# Substitutions in a minibinder against acylphosphatase

The target is a bacterial acylphosphatase.

Target sequence: MKHQPGGPSSRQIRVTGRVQGVAFRAWTRGQARKLGLAGWVRNDADGSVTALLHGEAAAVENMINACWTGPGAAEVRDVQATPATPPEWDDFRILR

Starting binder sequence: NNMSPEEKYEYYLKKFNNMMSDFREFLKILEKGEEVEDIISALDIELEWMEEIAEAMAELFGANVEELRKKRKKLKRQFKKLKEKIAQ

A model of the two together, with the target as the first chain:
């Protein structure tokens, strides 16, 4: 606990809207790396983008807030976040 | 709605600059051959939106947007060259 101010947080998010085909995954990886977050992001068959975000709690919340905007080509309708199990790795990856 | 004219101008300028930053970053990823289809689609859309933002700034504030349009045109040329290289 002493080594991570605010304590670690793990959240899985589901982002809906015009969020595939707009480089959402590449944008998420870039933003997450700047914030020091671990996890992953993927496209789902239903048109949504799902991500696992793990790291310092304020950084996770900042990432979730940024997802409401997304990259410039995105049109985000909703961001749903739920508690999640931390990733088994310490970097941020695009899956599939 | 409740922003002053100066705040609205800064909002549009910031939005344009953020899109340029996204664009440059995406070109680097595209050059590595990563996420090709997703990035090509996104950059086509971003070029259209950058022009819409520049036009809005000129219309709403009488702003001289020639420098912004020159920057956009340069990015568009870089993108076209990279698309041609990938498409071979």
């Amino acid at each position: 606990m002493k080594h991570q101010p605010g304590g670690p947080s793990s959240r899985q998010i589901r982002v809906t809207g015009r969020v595939q085909g707009v480089a959402f995954r590449a944008w998420t990886r870039g933003q997450a790396r700047k914030l020091g977050l671990a996890g992953w992001v993927r496209n789902d068959a239903d048109g949504s983008v799902t991500a696992l975000l793990h790291g310092e709690a304020a950084a996770v919340e900042n990432m979730i807030n940024a997802c409401w905007t997304g990259p410039g080509a995105a049109e985000v309708r909703d961001v749903q976040a739920t508690p999640a199990t931390p990733p088994e790795w310490d970097d941020f990856r695009i899956l599939r | 709605n409740n922003m002053s004219p100066e705040e609205k101008y800064e909002y549009y300028l910031k939005k344009f600059n953020n899109m340029m930053s996204d664009f440059r970053e995406f070109l680097k990823i595209l050059e590595k051959g990563e996420e090709v289809e997703d990035i090509i689609s996104a950059l086509d859309i971003e070029l259209e939106w950058m022009e819409e933002i520049a036009e809005a700034m000129a219309e709403l504030f009488g702003a001289n947007v020639e420098e912004l349009r020159k920057k956009r045109k340069k990015l568009k040329r870089q993108f076209k060259k990279l698309k041609e290289k990938i498409a071979q």

All structures and outcomes here are computed predictions, and none has been measured experimentally.

## E46→V

Does E46→V raise, lower or preserve the starting binder's affinity?

Prediction: It lowers it. Valine removes a charge from the binder's second helix and generally suits helices less well. Neither design has a reliable placement on the target, so contacts cannot explain the result. The starting design remains the template, the best design so far, from which each variant is made.

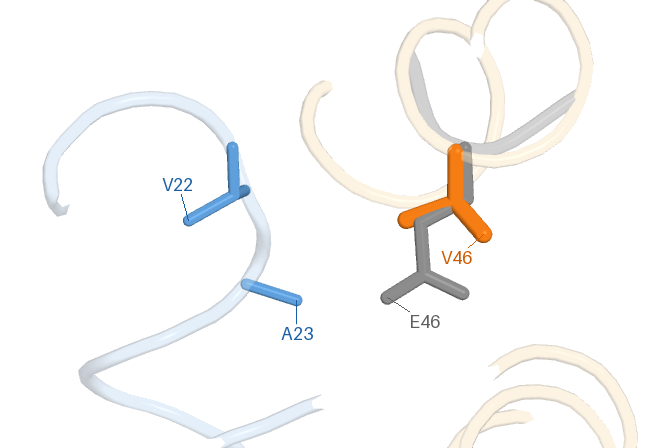
E46→V near target V22 and A23, with the old binder overlaid on the new pose, the old side chain gray, the new one orange and target residues blue. Each close-up shows one of several predicted models, with close polar atoms joined by dashes; some don't hold up in repeat predictions, and the text doesn't count them.

## E34→Y

What does E34→Y do to binding?

Prediction: Binding becomes weaker. An aromatic ring replaces an acid in the loop between the binder's first two helices. The binding geometry stays uncertain, as does the cause.

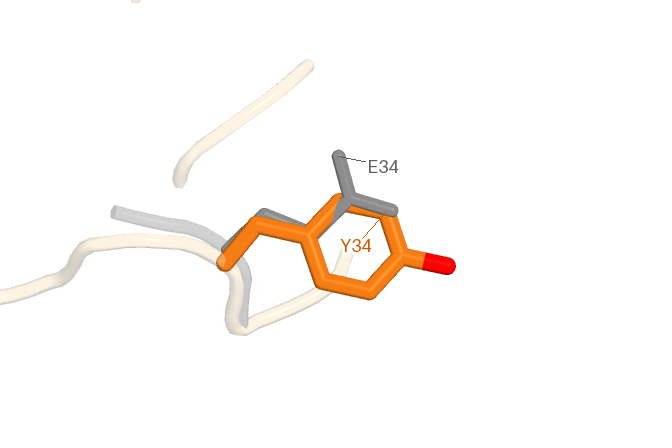
E34→Y, with the old binder overlaid on the new pose and no target residue near enough to draw.

## E35→Y

Is the E35→Y variant worse at binding than the template?

Prediction: Yes, worse. The same exchange at the next loop position again yields no dependable contacts to interpret.

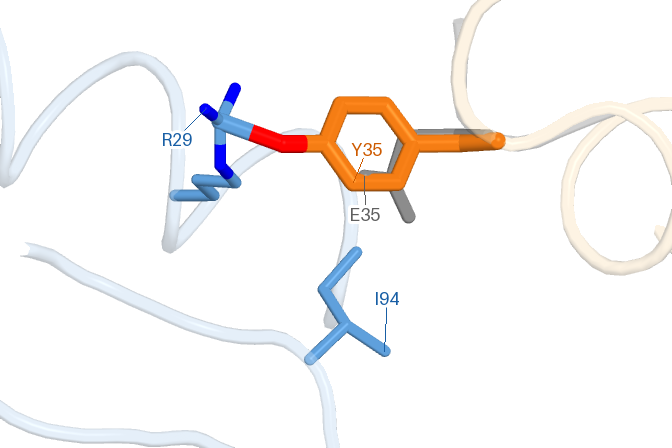
E35→Y near target R29 and I94, with the old binder overlaid on the new pose.

## E35→G

Does E35→G raise, lower or preserve binding?

Prediction: It lowers it. Glycine removes the side chain and can loosen a loop. Since both a larger and a smaller residue lose here, the acid itself may matter, though the binder's placement is unresolved.

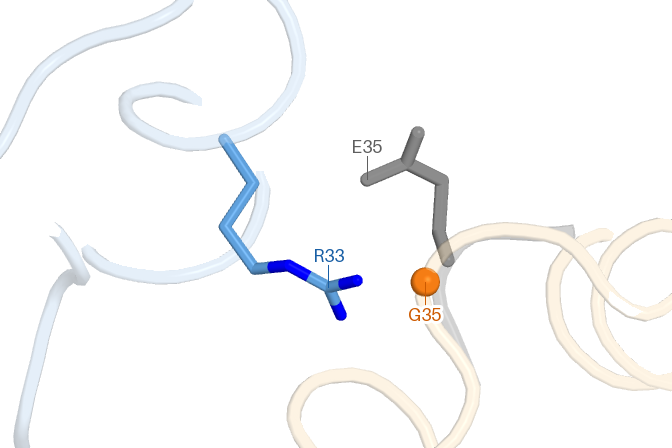
E35→G near target R33, with the old binder overlaid on the new pose.

## D38→S, I39→L and A42→S

How do D38→S, I39→L and A42→S together affect binding?

Prediction: Binding becomes weaker. The second helix loses an acid, gains two hydroxyls and has one hydrophobic side chain reshaped. There is no trustworthy complex to explain the loss, and no substitution can be singled out.

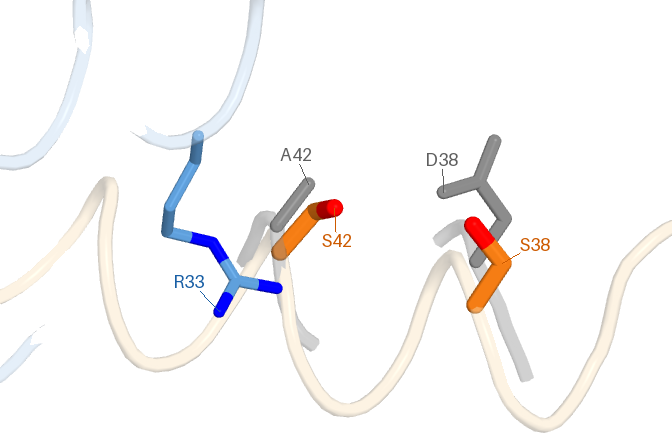
D38→S and A42→S near target R33, with the old binder overlaid on the new pose.

## S41→T, A42→M and W49→N

Does the variant with S41→T, A42→M and W49→N bind worse than the template?

Prediction: Yes, worse. The second helix gains bulk at two positions and trades a large ring for a small amide. How it meets the target remains unclear.

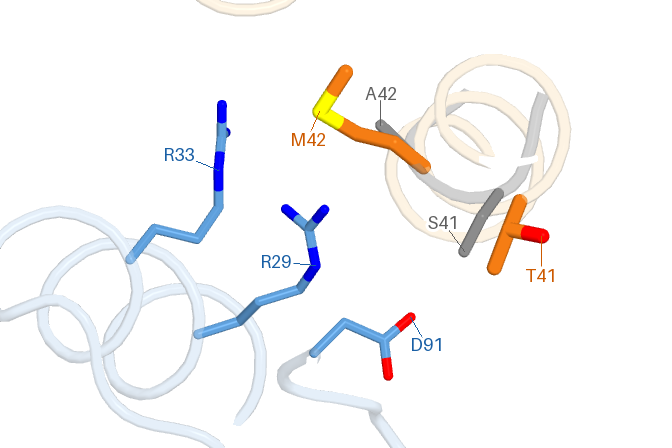
A42→M and S41→T near target R29, R33 and D91, with the old binder overlaid on the new pose.

## D22→M

Does D22→M raise, lower or preserve binding?

Prediction: It lowers it. A longer, nonpolar side chain replaces an acid in the first helix, without settling the binder into a definite position.

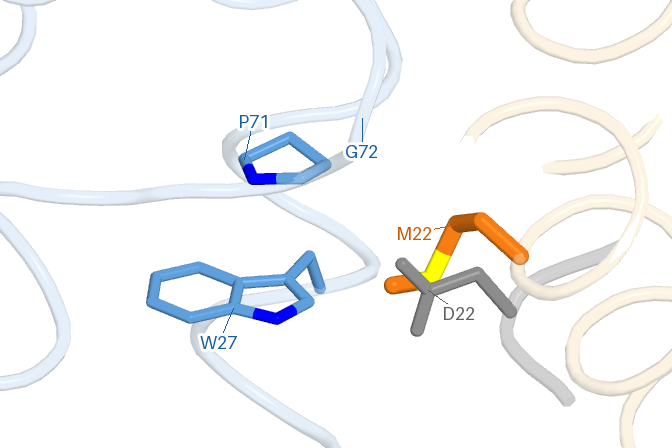
D22→M with target W27, P71 and G72.

## F26→I

What consequence does F26→I have for binding?

Prediction: Binding becomes weaker. The first helix trades a flat ring for a smaller, branched side chain. That may cost packing surface, but neither complex is certain enough to tell.

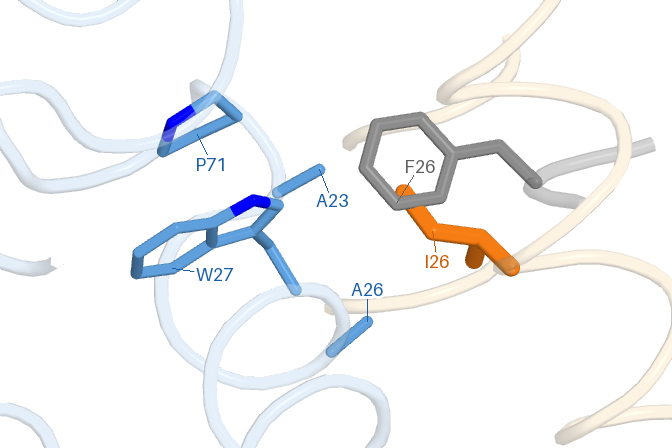
F26→I with target A23, A26, W27 and P71.

## D22→E

Is the D22→E variant worse at binding than the template?

Prediction: No, it is better. The binder now takes a well-defined position, with its E22 resting against target P71 and hydrogen bonding to the backbone of target G72. Glutamate keeps aspartate's charge but is one carbon longer. Given methionine's loss, this target loop seems to favor reach combined with a hydrogen bond acceptor. This variant becomes the template.

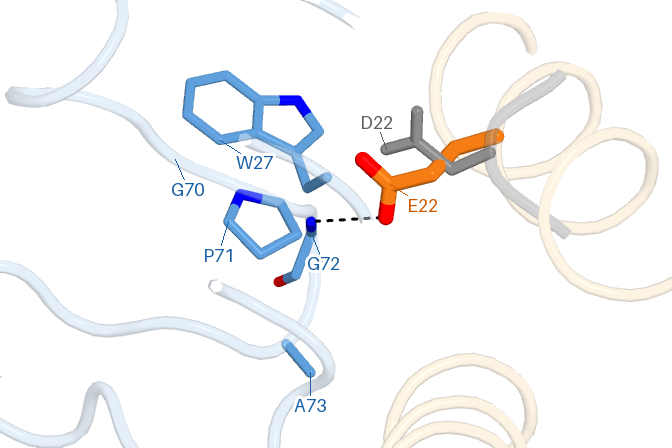
D22→E with target W27, G70, P71, G72 and A73.

## E25→D, I29→S and D38→E

Do E25→D, I29→S and D38→E raise, lower or preserve binding?

Prediction: They lower it. In the template, binder E25 forms a salt bridge with target K34, and binder I29 grazes target A26 and R29. Binder D38 lies against target A23 and pairs with target R25. The variant loses its reliable placement although every charge is kept. Acid length or the lost hydrophobic side chain could be responsible.

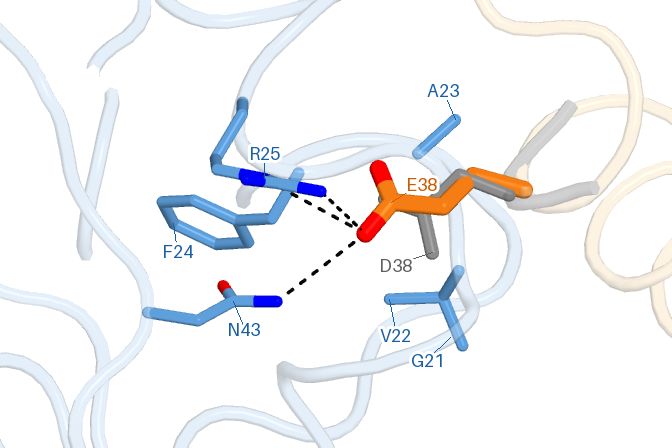
D38→E with target G21, V22, A23, F24, R25 and N43.

## E46→V with E22 in place

What does E46→V do to binding in the current template?

Prediction: Binding becomes weaker. Binder E46 lightly brushes target G72 and A73, whereas valine brushes only A73. A short, nonpolar side chain may suit this loop's backbone poorly, though such faint contacts explain little.

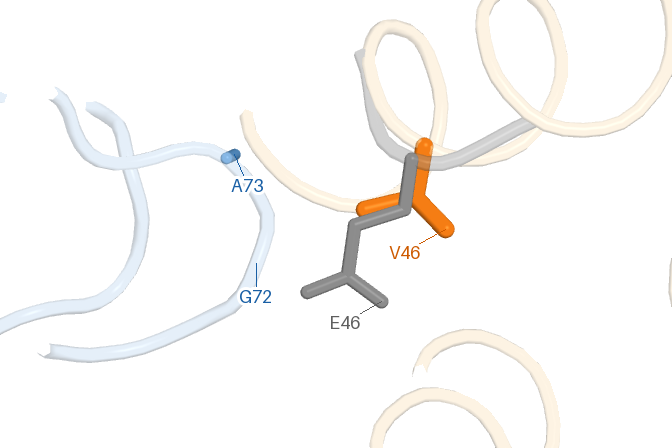
E46→V with target G72 and A73.

## E22→Q, F26→N and E34→D

Does the variant with E22→Q, F26→N and E34→D bind worse than the template?

Prediction: Yes, far worse. In the template, binder E22 engages target P71 and G72, binder F26 nestles among target A23, A26, W27 and P71, and binder E34 forms a salt bridge with target R29. The variant has no dependable placement. Putting a small amide on that hydrophobic patch is plausibly costly, but neutralizing one acid and shortening another may also contribute.

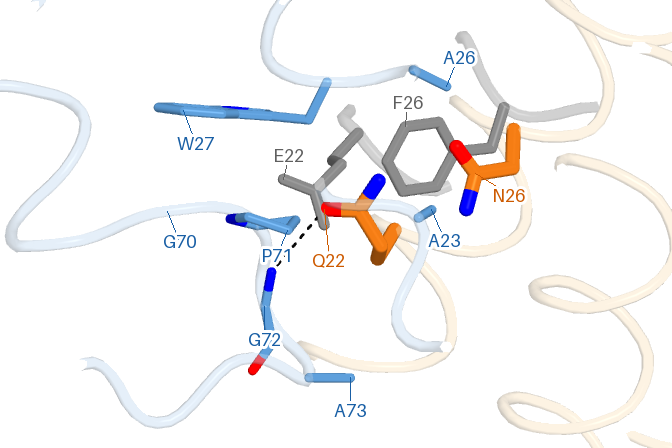
E22→Q and F26→N with target A23, A26, W27 and G70 through A73.

## W49→R

Does W49→R raise, lower or preserve binding?

Prediction: It raises it greatly. Binder W49, in the second helix, only skims target G72, A73 and E75. Arginine hydrogen bonds to the target backbone at G72 and A73, presses against A73 and forms a salt bridge with E75. Its positive, donor-rich tip appears to suit the loop's carbonyls and acid well enough to outweigh the like charge of nearby target R18. This variant becomes the template.

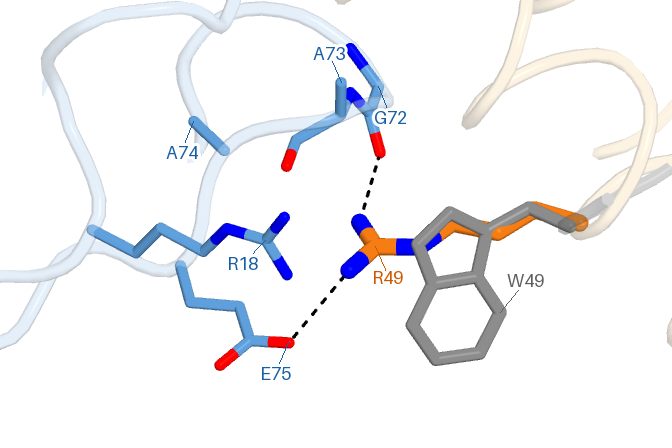
W49→R with target R18, G72, A73, A74 and E75.

## I29→L, S41→N and K71→E

How do I29→L, S41→N and K71→E together affect binding?

Prediction: Binding becomes stronger. The substituted residues' own contacts do not show why. Binder L29 grazes target A26 and R29 as isoleucine does, binder N41 keeps serine's hydrogen bond to the target G21 backbone, and binder position 71, in the third helix, makes no lasting contact either way.

Elsewhere, binder E46 gains a hydrogen bond to the target G72 backbone, while binder A42 loses its packing against target A23. This suggests a small shift of the second helix, which cannot be credited to any one substitution. All three enter the template.

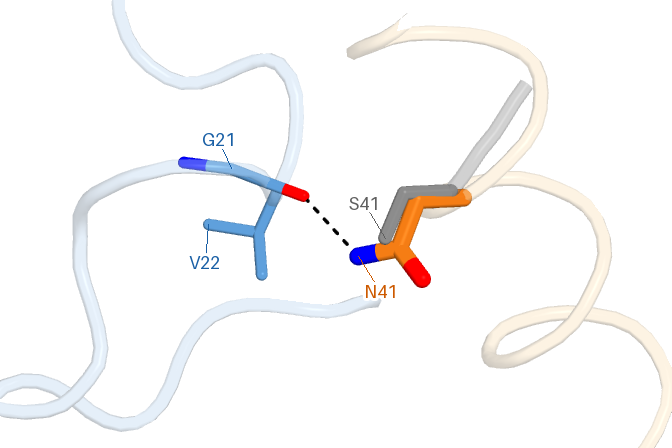
S41→N with target G21 and V22.

## K15→Y, E22→D and E46→V

Is the variant with K15→Y, E22→D and E46→V worse at binding than the template?

Prediction: Yes, much worse. Binder K15, in the first helix, has no stable contact, and tyrosine only just reaches target G72. Binder D22 keeps the hydrogen bond to target G72 but no longer rests on target P71. Binder V46 still sits against target G72 and A73 but cannot make glutamate's backbone hydrogen bond. Both losses probably loosen the hold on this loop, in unknown proportions.

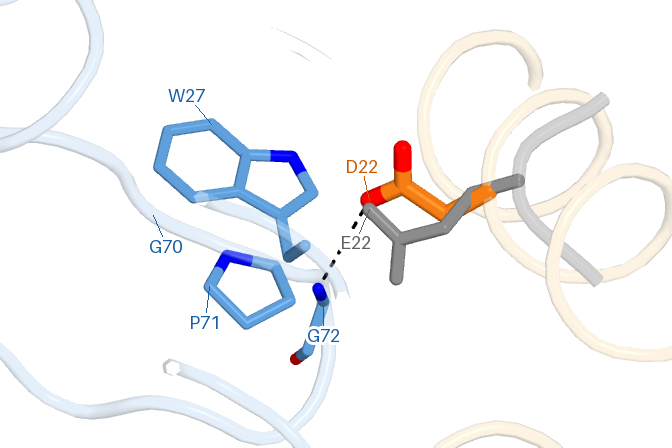
E22→D with target W27, G70, P71 and G72.

## E22→T

Does E22→T raise, lower or preserve binding?

Prediction: It lowers it sharply. Threonine retains both the packing against target P71 and the hydrogen bond to target G72, so local contacts do not explain the drop. Farther away, binder R49 loses the hydrogen bonds it makes in the template to the target backbone at G72 and A74. Binder E25 gains a hydrogen bond to target Q31, and binder E35 a salt bridge with target R29. The shorter side chain may tilt the binder toward the target helix at the loop's expense.

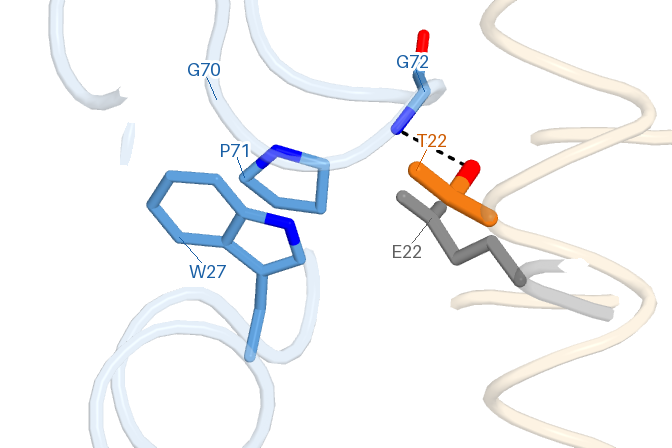
E22→T with target W27, G70, P71 and G72.

## What this target wants from a binder

The best design carries D22→E, I29→L, S41→N, W49→R and K71→E, and is predicted to bind far better than the starting design.

Final binder sequence: NNMSPEEKYEYYLKKFNNMMSEFREFLKLLEKGEEVEDIINALDIELERMEEIAEAMAELFGANVEELRKERKKLKRQFKKLKEKIAQ

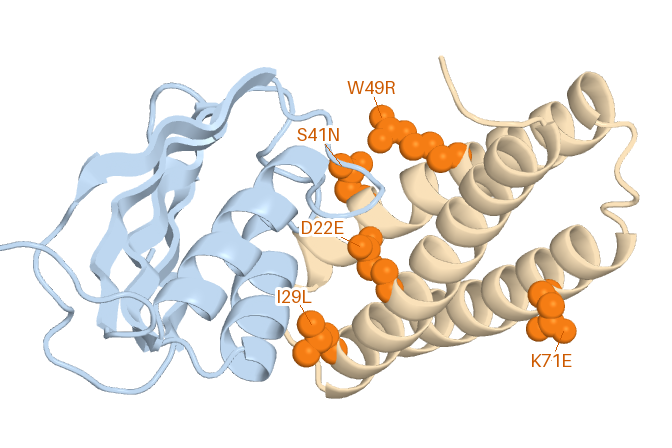
The final complex, with the target pale blue, the binder pale orange and side chains that differ from the start as orange spheres.

The predictions favor long, polar side chains that reach the backbone of the target loop from P71 to E75. Single substitutions support glutamate at binder position 22, beside target P71 and G72, and especially arginine at position 49, which also pairs with target E75. Binder E46 adds a backbone hydrogen bond, while binder M19 and I45 supply nonpolar packing against the loop.

Next to it, the modelled interface sets the aromatic binder F26 on the hydrophobic patch around target W27, with binder N41 bonding to target G21 and the small binder A42 against target V22. Binder acids E25, E34, E35 and D38 meet target K34, R29, R96 and R25, respectively, although these pairs are not tested individually in the final design.

The predictions disfavor shorter or nonpolar residues at binder position 22, valine at 46, and giving up the ring at 26 or the loop acids at 34 and 35. Keeping a charge is not always enough: on this target, side-chain length appears to matter too.